Researcher: The site on the toxin MazF from Companilactobacillus mixes hydrophobic side chains, exposed backbone and charged groups. How does a nanobody cover the oily parts without stranding the polar ones?

The target is: MMNENDLITIYISFDNNPGGKRRPVLVLKDEMNKILSYRITSKYKNKSEKIKRQYYKIADWQEAGCNKPSYIDIGSLANINKEYLGKIKRIGRLSIRDIQGLNQFIKQYNMT

The starting nanobody is: EVQLVESGGGLVQAGGSLRLSCVASGITLYNVEMAWYRQPPGNERDWVATILFESTEYADSVKGRFTVSRDNAKNTLYLQMNSLEPEDTATYYCWDRFFEIWGQGTLVTVSS

Predicted structure:
């Protein structure tokens, strides 16, 4: 069972891609058959300024369970059918500072 | 299963128009960067157009002729191709930033 603000790794297999893809995500909502999430990434420096404006830098990334400085990409929101998920691995959970910081970041972004 | 499915390809005369669609299934992609690429026969896959929120970018070879758009309610990405030339002949692929996956492609053939 996943909780809001948990960081998890999901694994998804695709028809036209042998093997699958593993993606770290921030759980926003865990529903009966779907998970609403933002993508997490550590790859920041080579992105355009427009994309960088969508990246919330996790202040307490080590406490949250990340191995390196990581960002929540609020420009990559998806609702994923659990039926298609493989192994889920819990990484950690956002600190209270980051929960509040992320909420403020989203509010500021939506005002523009 | 989670996949991107392109459609709308076909045979068209030079100067003609086609509208390609890419539907995401198994997931709902909200404000996610998506792109069109194309692979001419015997060649590498080339970038065509990108959409992120309301911002669009195009390869120089298609500017003014192609328009990328999306309908979030239908979970669908579009590519409107006008003034088609034989050099536009290719398999066209849809791509998303959340999973970084490709569709199976849709073939466009432009005859002179």
């Amino acid at each position: 069972m996943m909780n809001e603000n948990d960081l998890i790794t999901i694994y998804i297999s695709f028809d036209n891609n042998p093997g699958g893809k593993r993606r770290p995500v921030l759980v926003l909502k865990d529903e009966m058959n779907k998970i609403l999430s933002y993508r997490i990434t550590s790859k920041y420096k080579n992105k355009s300024e427009k994309i960088k404006r969508q990246y919330y830098k996790i202040a307490d990334w080590q406490e949250a369970g990340c191995n390196k400085p990581s960002y929540i990409d609020i420009g990559s929101l998806a609702n994923i059918n659990k039926e298609y998920l493989g192994k889920i691995k819990r990484i950690g959970r956002l600190s209270i500072r980051d929960i509040q910081g992320l909420n403020q970041f989203i509010k500021q972004y939506n005002m523009t | 299963e989670v996949q991107l499915v392109e459609s709308g390809g076909g045979l068209v005369q030079a100067g003609g128009s086609l509208r390609l669609s890419c539907v995401a299934s198994g997931i709902t992609l909200y404000n996610v960067e998506m792109a069109w690429y194309r692979q001419p026969p015997g060649n590498e896959r080339d970038w065509v157009a990108t959409i992120l929120f309301e911002s669009t970018e195009y390869a120089d070879s298609v500017k003014g002729r192609f328009t990328v758009s999306r309908d979030n309610a239908k979970n669908t990405l579009y590519l409107q191709m006008n003034s088609l030339e034989p050099e536009d002949t290719a398999t066209y692929y849809c791509w998303d930033r959340f999973f970084e996956i490709w569709g199976q492609g849709t073939l466009v053939t432009v005859s002179s």

Modeller: All structures and binding outcomes here are computed, not measured. Numbering is sequential along each chain, with no antibody scheme. Mutated residues are the binder's, and their partners are the target's. Each design is compared with the reference, the best so far.

Researcher: Take tyrosine 30 to histidine, phenylalanine 98 to tyrosine and phenylalanine 99 to aspartate. Tyr30 covers target Leu36 and Leu77, Phe98 meets Val25, and Phe99 meets Ile10 and Ile12. Is this likely to harm binding?

Modeller: Yes, severely, by prediction. No reliable pose emerges. Aspartate may be costly among isoleucines, though the mutations can't be separated.

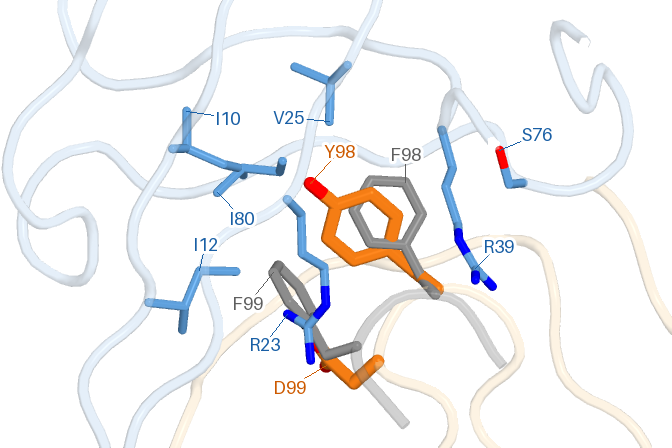
Phenylalanine 98 to tyrosine and phenylalanine 99 to aspartate near target Ile12 and Arg23, with old side chains gray, new ones orange and target residues blue. Only one of the repeated predictions is pictured each time, with dashes for its possible hydrogen bonds; only those that persist from model to model count as bonds in the text.

Researcher: Try asparagine 31 to threonine, serine 55 to phenylalanine and phenylalanine 98 to arginine. Asn31 grazes target Ser76, Ser55 hydrogen-bonds to Lys50, and Phe98 lies against Arg39. True or false: this outperforms the reference.

Modeller: False, it is predicted to underperform. Its placement is uncertain, but Arg98 could be repelled by target Arg39.

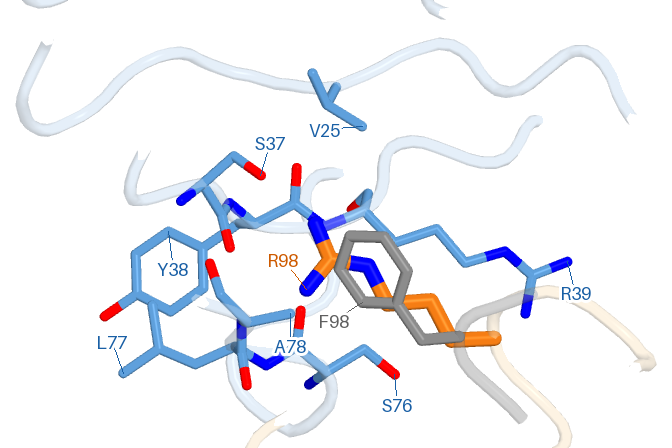
Phenylalanine 98 to arginine, overlaid on the reference pose, near target Val25 and Arg39.

Researcher: Now leucine 29 to tyrosine and tyrosine 30 to isoleucine. Leu29 brushes target Leu77 and Ala78, while Tyr30 covers those plus Leu36 and Asn79. Better or worse?

Modeller: Far better in the prediction, and this becomes the reference. Tyr29 makes little contact. Ile30 gives up Leu36 and Asn79 but keeps its backbone hydrogen bond to Leu77, and binder Asn31 gains one there too. A compact, beta-branched residue may help CDR1 pair with that strand, though Tyr29 could contribute.

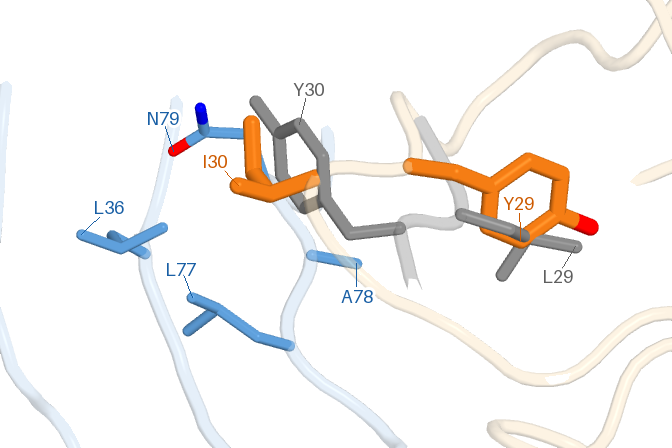
Tyrosine 30 to isoleucine and leucine 29 to tyrosine beside target Leu77 and Ala78.

Researcher: Give a verdict on asparagine 31 to histidine, valine 32 to isoleucine and phenylalanine 98 to glutamate. Asn31 and Val32 contact target Ser76 and Leu77; Phe98 touches Val25 and Ile80.

Modeller: Much looser, as modelled, with no dependable pose. Burying glutamate's charge may cost more than nearby target Arg39 repays.

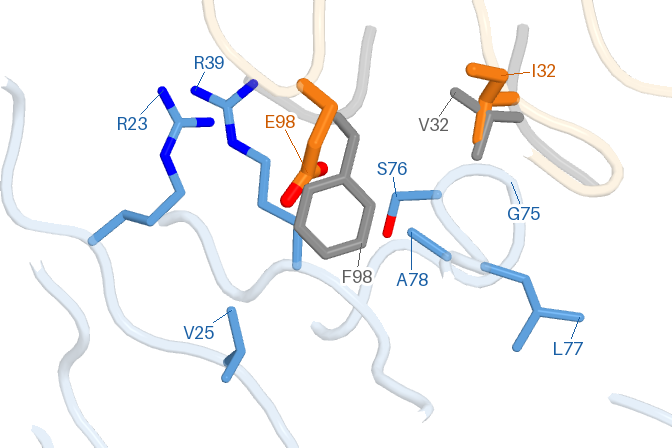
Phenylalanine 98 to glutamate and valine 32 to isoleucine near target Arg39 and Leu77.

Researcher: Ile27 rests on target Ala78, and Ile30 on Leu77 and Ala78. Do isoleucine 27 to lysine and isoleucine 30 to phenylalanine gain or lose affinity?

Modeller: The predicted loss is large, and the binder isn't placed reliably. Charge and extra bulk may each disturb this nonpolar contact.

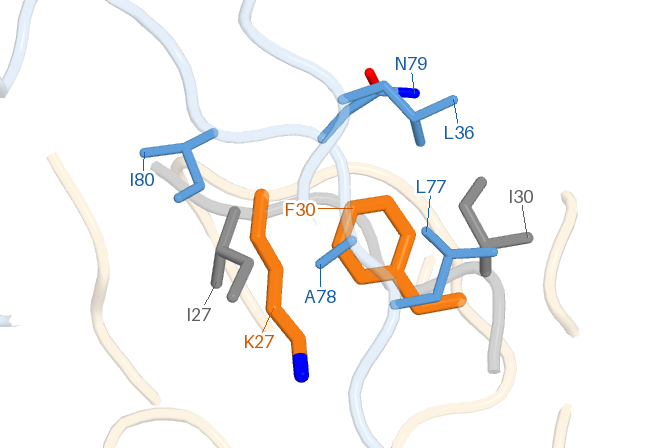
Isoleucine 30 to phenylalanine and isoleucine 27 to lysine, overlaid on the reference pose, near target Leu77 and Ala78.

Researcher: Pair isoleucine 30 to phenylalanine, again at target Leu77, with arginine 97 to tyrosine. Arg97 forms a salt bridge with target Asp73 and a hydrogen bond with Gln54. Harmful?

Modeller: Yes, the prediction is much worse. Phe30 reaches Leu36 and Asn79, but Tyr97 loses both polar links, and binder Val2 and Glu33 lose backbone bonds. The added packing apparently can't compensate.

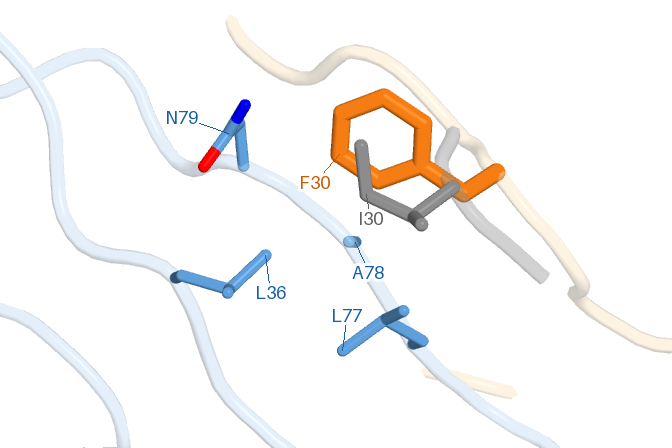
Isoleucine 30 to phenylalanine beside target Leu36, Leu77 and Asn79.

Researcher: Consider valine 32 to threonine, phenylalanine 98 to tyrosine and phenylalanine 99 to valine. Val32 touches target Ser76 and Leu77, Phe98 sits against Ser37, and Phe99 covers Ile10, Ile12 and Phe14. True or false: this beats the reference.

Modeller: True, it is predicted to bind better and becomes the reference. Thr32 hydrogen-bonds to the backbone of Leu77, and Tyr98 bonds to Ser37. Val99 keeps Ile12 and adds a backbone bond to Lys21. The hydroxyls plausibly satisfy polar groups that the old side chains only covered, but no mutation earns sole credit.

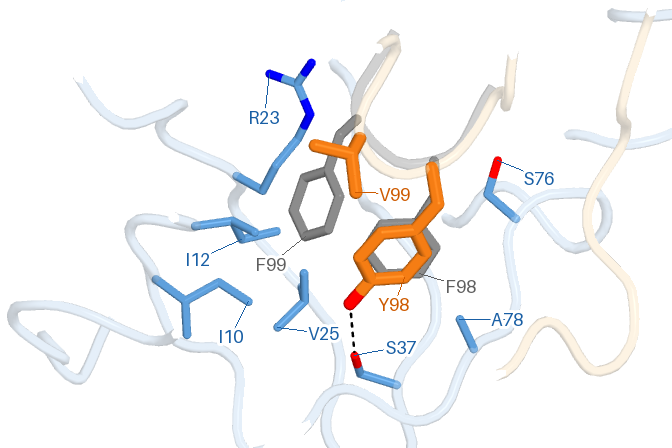
Phenylalanine 98 to tyrosine and phenylalanine 99 to valine near target Ile12, Arg23 and Ser37.

Researcher: Gly26 and Glu33 make backbone bonds to target Asn81 and Gly75, respectively. Are glycine 26 to serine and glutamate 33 to glutamine better or worse?

Modeller: Worse, by prediction. Both bonds survive and Ser26 touches target Tyr84, but binder Tyr98 loses Ile12 and its backbone bond to Arg23. The binder may sit slightly differently.

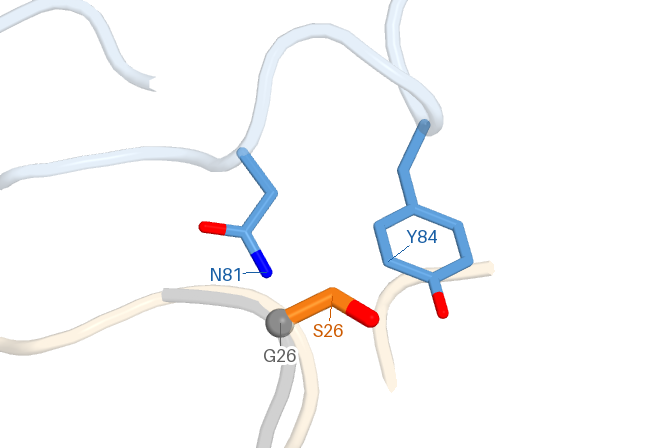
Glycine 26 to serine near target Asn81 and Tyr84.

Researcher: Next come phenylalanine 53 to tyrosine, tyrosine 98 to serine and glutamate 100 to aspartate. Phe53 leans on target Tyr109, Tyr98 bonds to Ser37, and Glu100 bridges Arg23 and Arg39. Tighter, looser or the same?

Modeller: Far looser in the model, which finds no convincing pose. Serine probably leaves a cavity, and aspartate may fall short of the arginines.

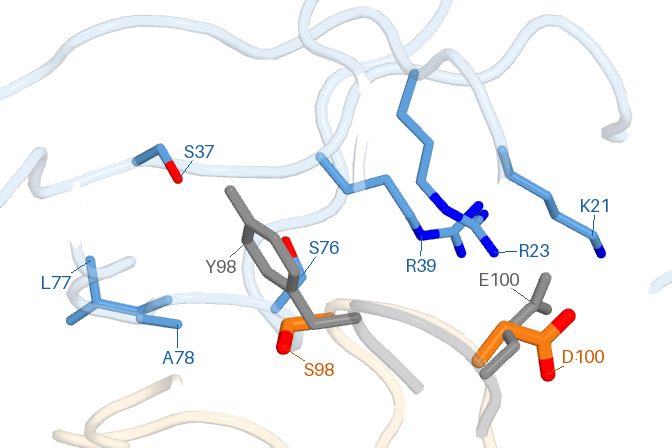
Tyrosine 98 to serine and glutamate 100 to aspartate near target Arg23, Ser37 and Arg39.

Researcher: What about glycine 26 to histidine, asparagine 31 to tyrosine and tyrosine 98 to asparagine? Gly26 bonds to target Asn81, Asn31 to Ser76 and Leu77, and Tyr98 covers Ala78. Gain or loss?

Modeller: A heavy predicted loss, with the pose unresolved. Two rings may crowd CDR1's backbone pairing while Asn98 underfills its space.

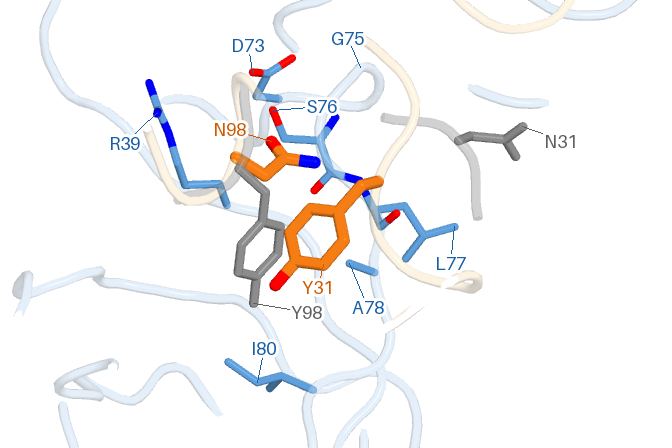
Tyrosine 98 to asparagine and asparagine 31 to tyrosine, overlaid on the reference pose, near target Ser76, Leu77 and Ala78.

Researcher: Are phenylalanine 53 to arginine and tyrosine 98 to phenylalanine likely to hurt? Phe53 contacts target Tyr109, and Tyr98 bonds to Ser37.

Modeller: Yes, predicted binding falls. Arg53 trades Tyr109 for a hydrogen bond to Asn110. Phe98 still packs well but loses the Ser37 bond. That fits a useful hydroxyl, though Arg53 may share the blame.

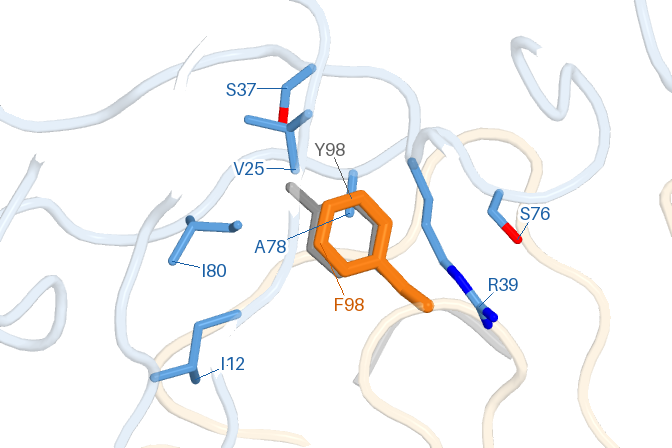
Tyrosine 98 to phenylalanine near target Val25, Ser37 and Arg39.

Researcher: Gly26 pairs with target Asn81, and Ser55 skims Lys50. True or false: glycine 26 to leucine with serine 55 to lysine outperforms the reference.

Modeller: False, it is expected to underperform. Leu26 keeps the bond and reaches target Tyr84, while Lys55 merely grazes Thr112. Binder Tyr98 loses Ile12, as with Ser26, hinting that a side chain at 26 shifts the fit.

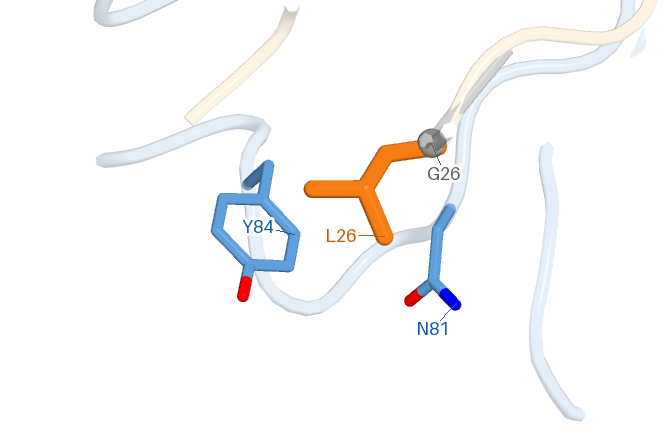
Glycine 26 to leucine near target Asn81 and Tyr84.

Researcher: Take phenylalanine 53 to tryptophan, glutamate 57 to threonine and glutamate 100 to tyrosine. Phe53 meets target Tyr109, Glu57 pairs with Lys50, and Glu100 with Arg23 and Arg39. Better or worse?

Modeller: Much worse, as computed, without a trustworthy pose. Removing both carboxylates probably leaves those positive charges unpartnered.

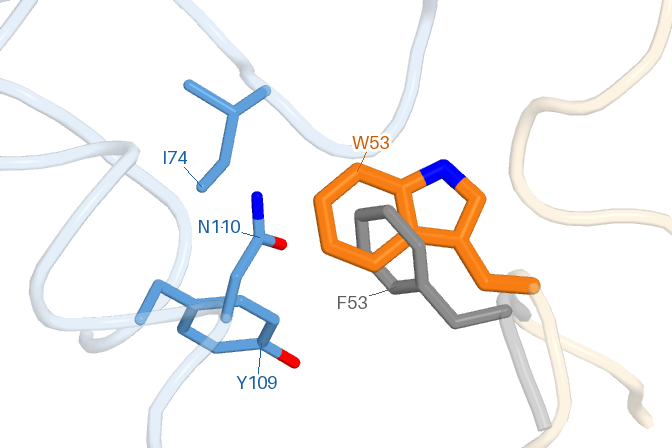
Phenylalanine 53 to tryptophan, overlaid on the reference pose, near target Ile74, Tyr109 and Asn110.

Researcher: Your verdict on tyrosine 29 to phenylalanine, phenylalanine 53 to isoleucine and glutamate 57 to tyrosine? Tyr29 brushes target Leu77, Phe53 touches Tyr109, and Glu57 bridges to Lys50.

Modeller: Predicted binding is far looser. Phe29 stays peripheral, and Ile53 adds Gln54 and Gly75. Tyr57 touches Lys50 without the salt bridge, a likely cost, and binder Val99 loses its bond to Lys21.

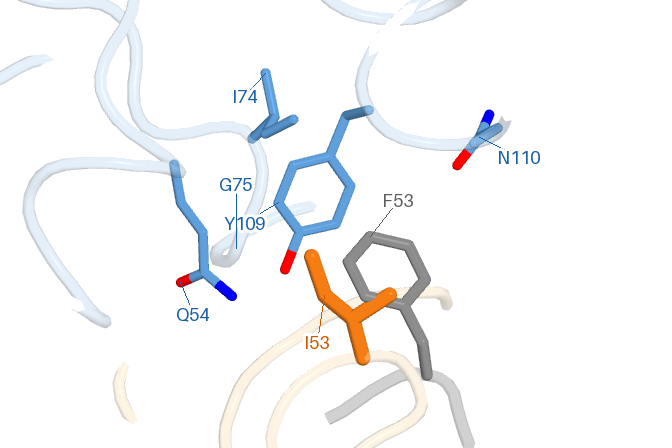
Phenylalanine 53 to isoleucine near target Gln54, Gly75 and Tyr109.

Researcher: Do tyrosine 29 to phenylalanine, tyrosine 98 to alanine and valine 99 to threonine gain or lose affinity? Tyr29 hardly reaches target Leu77, while Tyr98 and Val99 both rest on Ile12.

Modeller: They lose a great deal in the prediction, and no clear pose forms. Removing the ring at 98 plausibly hollows out the interface.

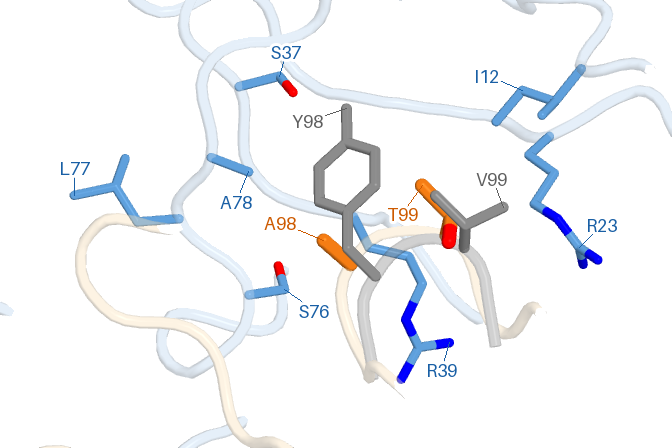
Tyrosine 98 to alanine and valine 99 to threonine near target Ile12, Arg23 and Ser37.

Researcher: Try isoleucine 27 to asparagine, tyrosine 98 to tryptophan and glutamate 100 to arginine. Ile27 touches target Ala78 and Ile80, Tyr98 bonds to Ser37, and Glu100 to Arg23 and Arg39. Harmful?

Modeller: Yes, strongly so by prediction, with no settled pose. Arg100 would face two positive charges, and tryptophan may be too bulky.

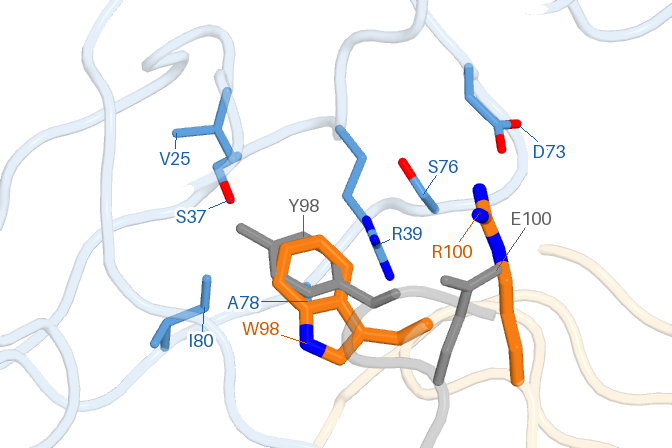
Tyrosine 98 to tryptophan and glutamate 100 to arginine near target Ser37, Arg39 and Asp73.

Researcher: Take glycine 26 to isoleucine, isoleucine 30 to leucine and asparagine 31 to glycine. Their backbones currently bond to target Asn81, Leu77, and Ser76 plus Leu77, respectively. True or false: this outperforms the reference.

Modeller: False, it is predicted to fall far short. Leu30 keeps its contacts, but Ile26 swaps the Asn81 bond for packing on Phe14 and Tyr84, and Gly31 has no stable contact. The backbone pairing appears to fray.

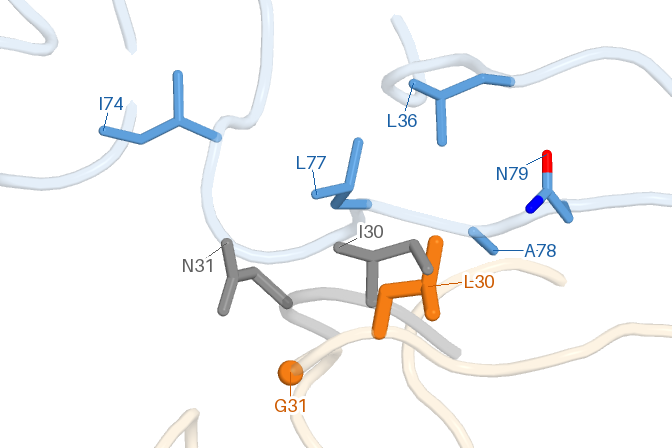
Isoleucine 30 to leucine and asparagine 31 to glycine near target Leu77 and Ala78.

Researcher: Which design comes out best?

Modeller: The one carrying Tyr29, Ile30, Thr32, Tyr98 and Val99. It is predicted to bind far better than the start, with a confidently modelled interface.

Its sequence is: EVQLVESGGGLVQAGGSLRLSCVASGITYINTEMAWYRQPPGNERDWVATILFESTEYADSVKGRFTVSRDNAKNTLYLQMNSLEPEDTATYYCWDRYVEIWGQGTLVTVSS

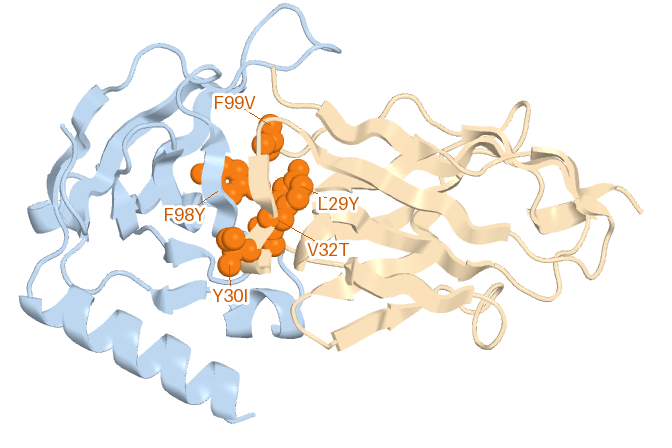
The final complex, with the target pale blue, the binder pale orange and side chains that differ from the start as orange spheres.

Researcher: So what does this target want?

Modeller: The predictions favor CDR1 pairing with the target's backbone from Gly75 to Asn81, using binder Gly26, nonpolar Ile27, compact Ile30, Asn31 and the hydroxyl of Thr32. In CDR3, they favor tyrosine at 98, whose ring packs while it bonds to target Ser37, and a small hydrophobic residue at 99 against Ile12. Around these, binder Arg97 meets target Asp73, Glu100 meets Arg23 and Arg39, Glu57 meets Lys50, and Phe53 rests on Tyr109.

They disfavor side chains at 26, rings at 30, charged or small residues at 98, and trading salt bridges or backbone bonds for extra packing. Because mutations always come in groups here, each single-position preference remains an inference.